The target is a minor capsid protein from Bacillales.

Target sequence: MLIRPIPRNLLIHEAAYEQFEENGRYGESYLPAVTLKSIRINFEKSFKRAGDTESKSVKALLFFDQKNSSSSGIFEFKEKSKVTFQGVTMQVQRVNPLYSDTLHHYEVELI

Starting nanobody, numbered sequentially along the chain: QWQLVESGGGLVQAGGSLRLSCTASGRTLSKYYMGWYRQTAGNEREWVAYITRTGQTNYADSVKGRFTISRDNAKNTVYLQMNSLKPEDTAVYYCAAFKGGGYYADDPSGVASWGQGTPVTVSS

Here is the predicted structure of the unmutated complex.
């Protein structure tokens, strides 16, 4: 059975994406924001807690389909990048490319 | 001043294929995000595809499924494989090297270097 693209009716979200870039001797910075279009962001209901440490942003999964999703600009999914969706800013914790015969989509873990 | 050099353009019948190549002398392309643009007379350059330093690719909707961008860092070369060509693909094709991400694909201000262009004509 062929793996089909994520259906467009599930890809109804847009978000701002600020790619993390390590700029050598000047430390960490972010590239100008691009808009990720036709993506899916699913929030998880449970939050991670490490003993009374600070609360993190809502944990979520971002789905970017290679065929049906797009970006307003040139970008690369990278850890530590920022995703802002509906006023909530999250950090990319992990980037999971998923393949069939070719790259099918990304599942991006946000915290 | 460094410059990209494209090759592989030409005349081809609709439905045919071409492979464009892009390289530079004296500069290592593996450090750059690389892309292809195309331009018809009287129009702005249109983004076609890009490939990142780690091999992530993206394509304009008009070419998805027909064109494939790739890189061979050992040969210091970037390719655009163009299959199922249509008359609408007729254009001058430019290779581009980007300073980094974060720039709009249709905004060339993030381009560190351009090629001189290679013409592609797709006859019906």
């Amino acid at each position: 059975m062929l793996i089909r693209p994520i259906p467009r009716n599930l890809l109804i979200h847009e978000a701002a994406y600020e790619q993390f870039e390590e700029n050598g001797r000047y430390g960490e910075s972010y590239l100008p924001a691009v808009t990720l279009k036709s993506i899916r962001i699913n929030f998880e209901k449970s939050f991670k807690r490490a003993g009374d440490t600070e609360s993190k942003s809502v944990k979520a999964l971002l789905f970017f389909d290679q065929k049906n999703s797009s970006s307003s600009g040139i970008f690369e999914f990278k850890e530590k990048s920022k995703v802002t969706f509906q006023g909530v800013t999250m950090q990319v914790q992990r980037v999971n490319p998923l393949y069939s015969d070719t790259l099918h989509h990304y599942e991006v873990e946000l915290i | 001043q460094w410059q990209l050099v494209e090759s592989g353009g030409g005349l081809v019948q609709a439905g045919g294929s071409l492979r464009l190549s892009c390289t530079a002398s004296g500069r290592t392309l593996s450090k750059y995000y690389m892309g292809w643009y195309r331009q018809t007379a009287g129009n702005e350059r249109e983004w076609v595809a890009y490939i990142t330093r780690t091999g992530q690719t993206n394509y304009a909707d008009s070419v998805k499924g027909r064109f494939t961008i790739s890189r061979d860092n050992a040969k210091n070369t970037v390719y655009l494989q163009m299959n199922s060509l249509k008359p609408e693909d007729t254009a001058v094709y430019y290779c581009a090297a980007f300073k980094g991400g974060g720039y709009y694909a249709d905004d060339p201000s993030g381009v560190a270097s351009w090629g001189q262009g290679t013409p592609v004509t797709v006859s019906s």

All structures and binding effects here come from computation, not measurement.

## Mutant 1

Does G102I, in the binder's CDR3, compromise recognition of the target?

Result: Yes, predicted recognition is compromised. Gly102 forms a backbone-to-backbone hydrogen bond with target Ile74, and with isoleucine no reliable complex emerges. A branched side chain may hinder that close approach of the main chains. The starting design remains the template.

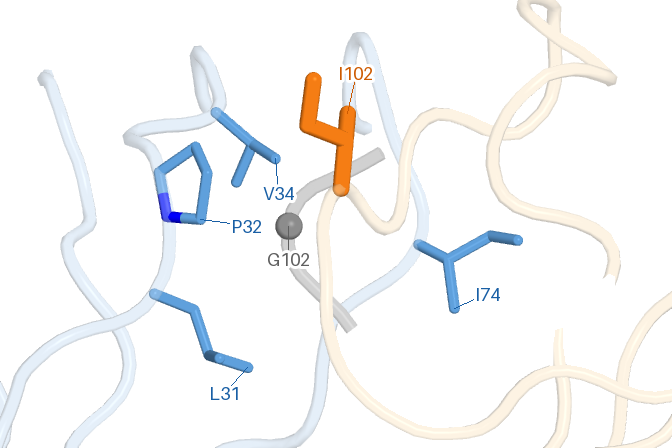
G102I overlaid on the template's pose, with the old residue gray, the new one orange, and target Leu31, Pro32, Val34 and Ile74 blue. Only one of the repeated predictions is pictured each time, with dashes for its possible hydrogen bonds; the description keeps to bonds found in a majority of the models.

## Mutant 2

What is Q56L, in CDR2, likely to do to binding?

Result: It is expected to diminish it. Gln56 rests against target Glu76 and Tyr106 and hydrogen-bonds to the backbone of Phe77. Leucine cannot supply that bond, which may be why the mutant's placement is uncertain.

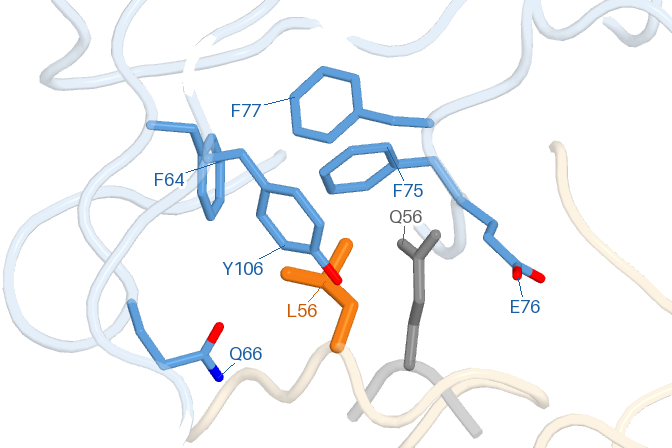
Q56L among target Phe64, Gln66, Phe75, Glu76, Phe77 and Tyr106.

## Mutant 3

Is it true, as a colleague thinks, that the CDR3 mutant A105L binds more poorly than the template?

Result: Yes, the prediction agrees. Ala105 only grazes target Ser72, Gly73 and Ile74, and leucine on this template gives no dependable binding mode. Such faint contacts do not explain the loss.

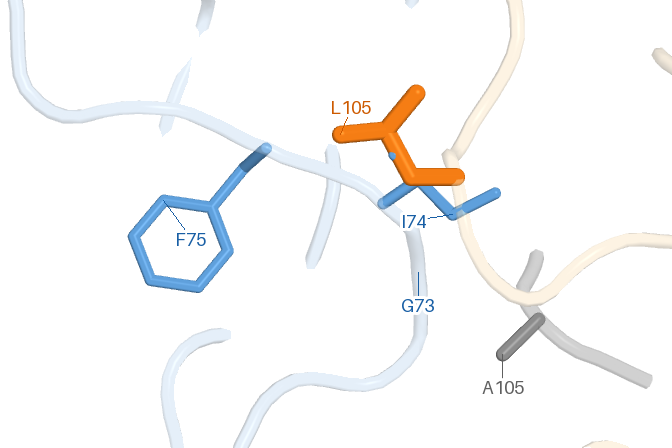
A105L overlaid on the template's pose, near target Gly73, Ile74 and Phe75.

## Mutant 4

Does Y50F, in CDR2, compromise recognition?

Result: Yes, modelled recognition suffers. Tyr50 lies against target Ile74 and hydrogen-bonds to the backbone of Phe75. Phenylalanine keeps the ring, yet the mutant cannot be placed with confidence, suggesting that the hydroxyl helps anchor the binder.

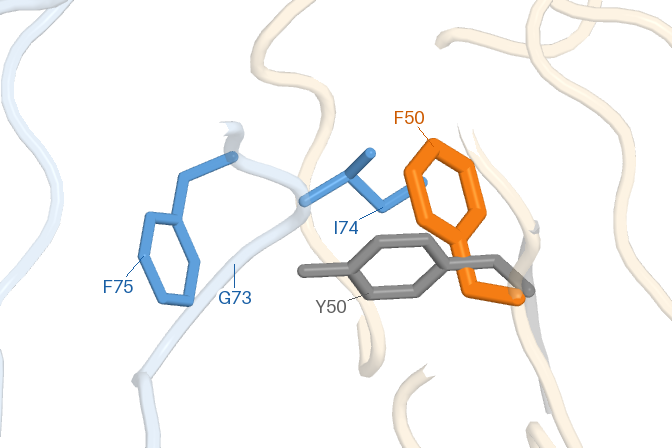
Y50F overlaid on the template's pose, beside target Gly73, Ile74 and Phe75.

## Mutant 5

What is Y33S, in CDR1, likely to do to binding?

Result: It is predicted to weaken it. Tyr33 hydrogen-bonds to target Gln19 and Glu76 while leaning on Ile74. The mutant has no well-defined pose, probably because serine is too short to reach those partners.

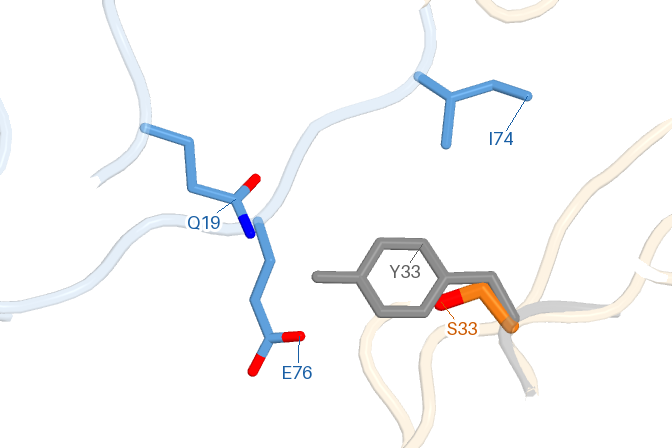
Y33S overlaid on the template's pose, with target Gln19, Ile74 and Glu76.

## Mutant 6

A colleague thinks the CDR2 mutant T57Y binds more poorly than the template. Is that so?

Result: No, it is predicted to bind more strongly. Thr57 hydrogen-bonds to target Gln66 through its own backbone. Tyrosine keeps that bond and also settles against target Gln66 and Leu103, so the gain plausibly comes from the ring's added reach. T57Y joins the template.

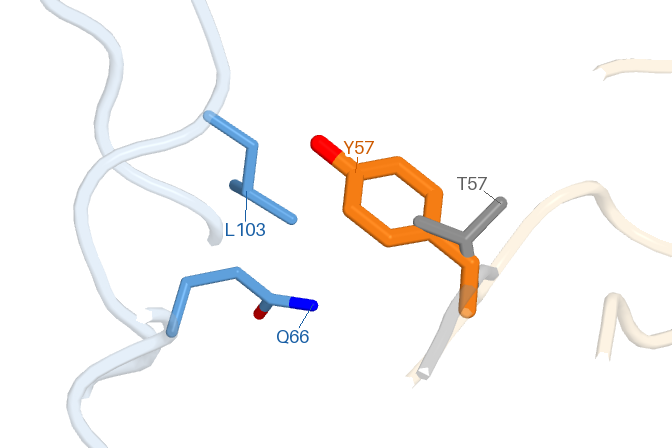
T57Y beside target Gln66 and Leu103.

## Mutant 7

Does Y57L, at the same position, compromise recognition?

Result: Yes, computed recognition declines. Leucine retains the backbone bond to target Gln66 but loses the packing against Gln66 and Leu103. Being hydrophobic is apparently not enough without the ring's length or flat face. Tyr57 stays.

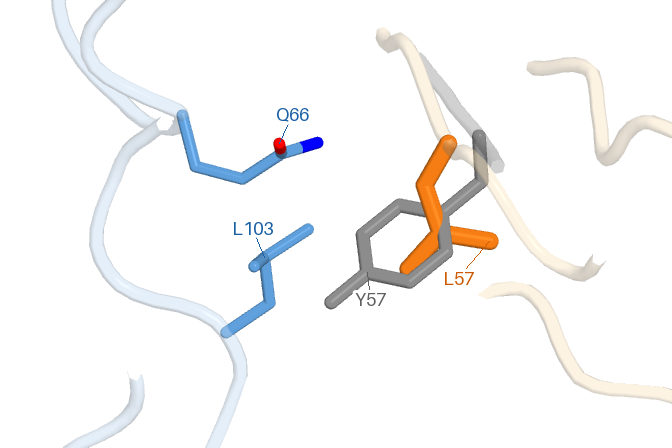
Y57L beside target Gln66 and Leu103.

## Mutant 8

What is G101L, in CDR3, likely to do to binding?

Result: It is expected to diminish it greatly. Gly101 just brushes target Leu31 and Ile74. Those neighbours might seem to suit leucine, but no convincing complex forms. The loop may need glycine's small size or its unusual backbone angles.

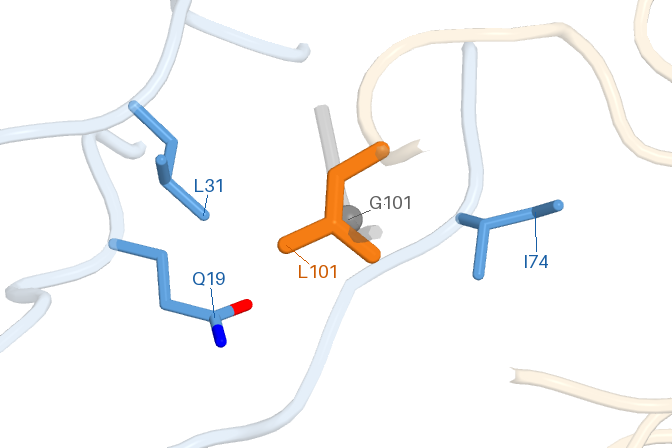
G101L near target Gln19, Leu31 and Ile74.

## Mutant 9

Is a colleague justified in suspecting that the CDR2 mutant N58Q binds more poorly than the template?

Result: No, modelled binding is stronger. Asn58 makes only glancing contact with target Phe64, Gln66, Ser69 to Ser71 and Phe75. Glutamine packs against Phe64 and hydrogen-bonds to Gln66, presumably because its extra methylene brings them within reach. Elsewhere, binder Tyr33 gains packing against target Glu76. The template now carries T57Y+N58Q.

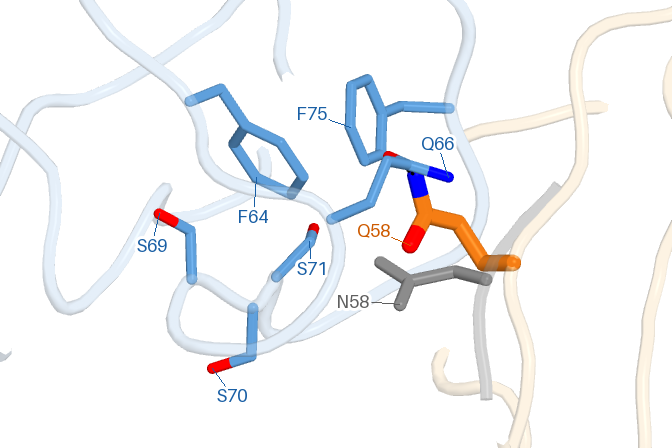
N58Q among target Phe64, Gln66, Ser69, Ser70, Ser71 and Phe75.

## Mutant 10

Does Q56K, in CDR2, compromise recognition?

Result: Yes, predicted recognition falls sharply. Gln56 fits against target Glu76, Phe77 and Tyr106 and bonds to the Phe77 backbone. Lysine could in principle pair with Glu76, yet the binding mode becomes uncertain. Since leucine also loses, the site seems to prefer a neutral amide.

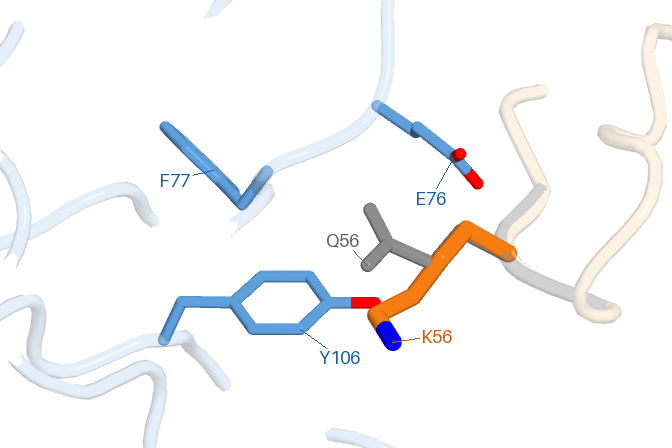
Q56K overlaid on the template's pose, with target Glu76, Phe77 and Tyr106.

## Mutant 11

What is Y103P, in CDR3, likely to do to binding?

Result: It is predicted to weaken it severely. Tyr103 shares a main-chain hydrogen bond with target Ile74, and the mutant finds no reliable placement. Proline lacks an amide hydrogen and constrains the backbone, either of which could upset this pairing.

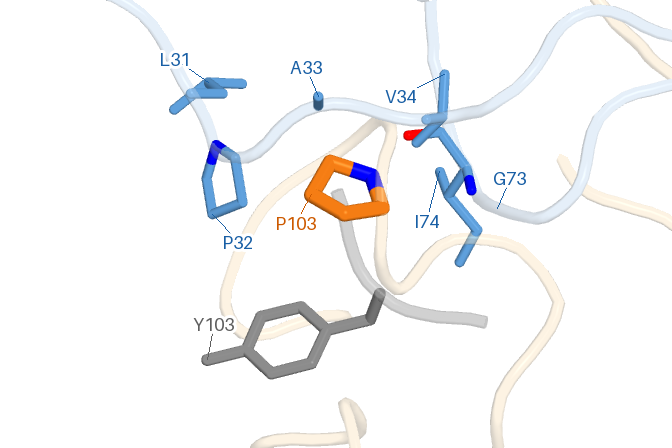
Y103P overlaid on the template's pose, near target Leu31 to Val34, Gly73 and Ile74.

## Mutant 12

Is it true, as a colleague thinks, that adding the CDR3 change A105L to the T57Y+N58Q template makes it bind more poorly?

Result: No, this time computed binding is stronger. Ala105 scarcely meets target Gly73 and Ile74, whereas leucine lies along Ser72, Gly73 and Ile74 and adds a backbone-to-backbone hydrogen bond with Ser72. The same change loses on the starting design, so perhaps the CDR2 changes steady the complex enough for leucine to fit, though neither can be singled out. A105L joins the template.

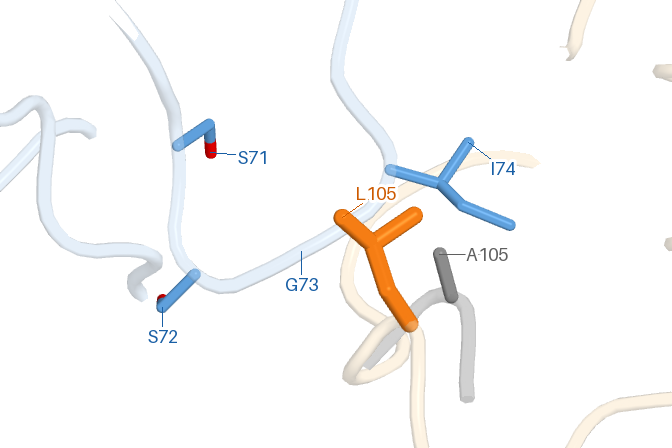
A105L beside target Ser71, Ser72, Gly73 and Ile74.

## Mutant 13

Does T54S, in CDR2, compromise recognition?

Result: No, predicted recognition is essentially unaffected. Thr54 both hydrogen-bonds to and presses against target Glu76, while serine keeps only the bond. The methyl group therefore appears dispensable. With nothing gained, the template retains Thr54.

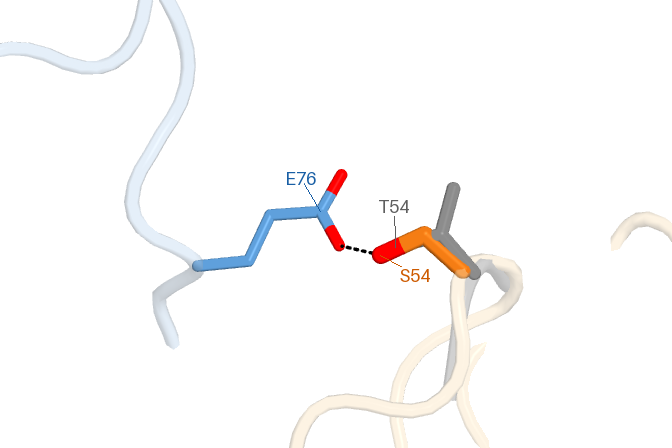
T54S beside target Glu76.

## Mutant 14

What is the CDR2 reversion Y57T likely to do to binding?

Result: It is expected to diminish it greatly. The backbone bond to target Gln66 survives, but the contact with Leu103 disappears. This supports the idea that the ring's packing matters, even with Gln58 and Leu105 in the binder.

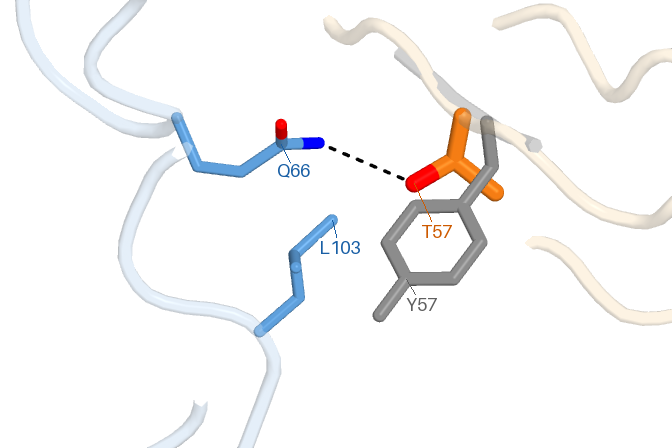
Y57T beside target Gln66 and Leu103.

## Mutant 15

A colleague expects the CDR3 mutant F98Y to bind more poorly than the template. Do you agree?

Result: Yes, modelled binding is far poorer. Phe98 sits against target Ile74, and with tyrosine the complex is no longer well defined. The added hydroxyl may be crowded, or buried without a polar partner.

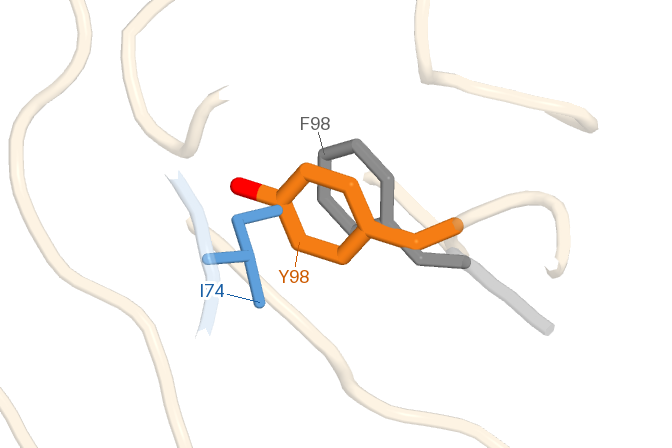
F98Y overlaid on the template's pose, beside target Ile74.

## Mutant 16

Does F98M, at the same position, compromise recognition?

Result: Yes, predicted recognition is badly compromised. A flexible nonpolar chain replaces the ring that meets target Ile74, and no trustworthy pose results. Together with F98Y, this suggests a need for both phenylalanine's shape and its nonpolar edge. Phe98 stays.

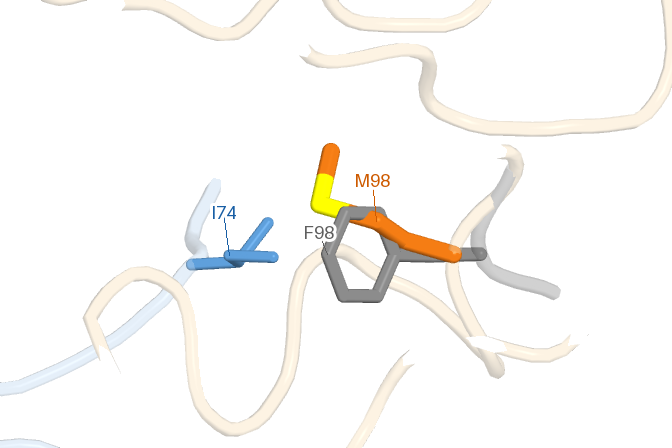
F98M overlaid on the template's pose, beside target Ile74.

## What this target wants

The best design is T57Y+N58Q+A105L. It has a confidently modelled interface and is predicted to bind far better than the start.

Final sequence: QWQLVESGGGLVQAGGSLRLSCTASGRTLSKYYMGWYRQTAGNEREWVAYITRTGQYQYADSVKGRFTISRDNAKNTVYLQMNSLKPEDTAVYYCAAFKGGGYYLDDPSGVASWGQGTPVTVSS

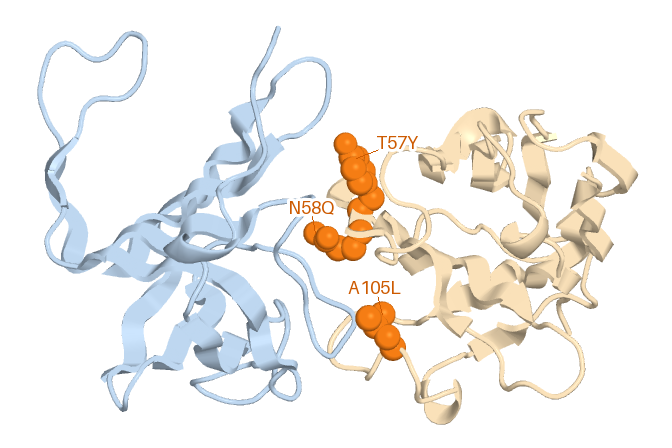
The whole final complex, with the target pale blue, the binder pale orange and the side chains of T57Y+N58Q+A105L as orange spheres.

The predictions favor a binder that grips the target loop from Ser72 to Phe77. Target Ile74 is the hydrophobic centre, met by binder Tyr33, Tyr50, Phe98 and Leu105, while its backbone pairs with binder Gly102 and Tyr103. Leucine at 105 helps only on the template that already has both CDR2 changes.

Around that centre, they favor neutral polar groups. Hydroxyls at binder positions 33, 52 and 54 engage target Glu76, with threonine or serine serving at 54. The binder's Tyr50 hydroxyl and Gln56 amide bond to the target backbone. Binder Tyr57 and Gln58 extend the interface, with a ring that reaches target Leu103 and an amide side chain long enough for Phe64 and Gln66.

The predictions argue against bulk at binder Gly101 or Gly102, proline at 103, leucine or lysine at 56, smaller side chains at 33 or 57, loss of the hydroxyl at 50, and even conservative replacements for Phe98.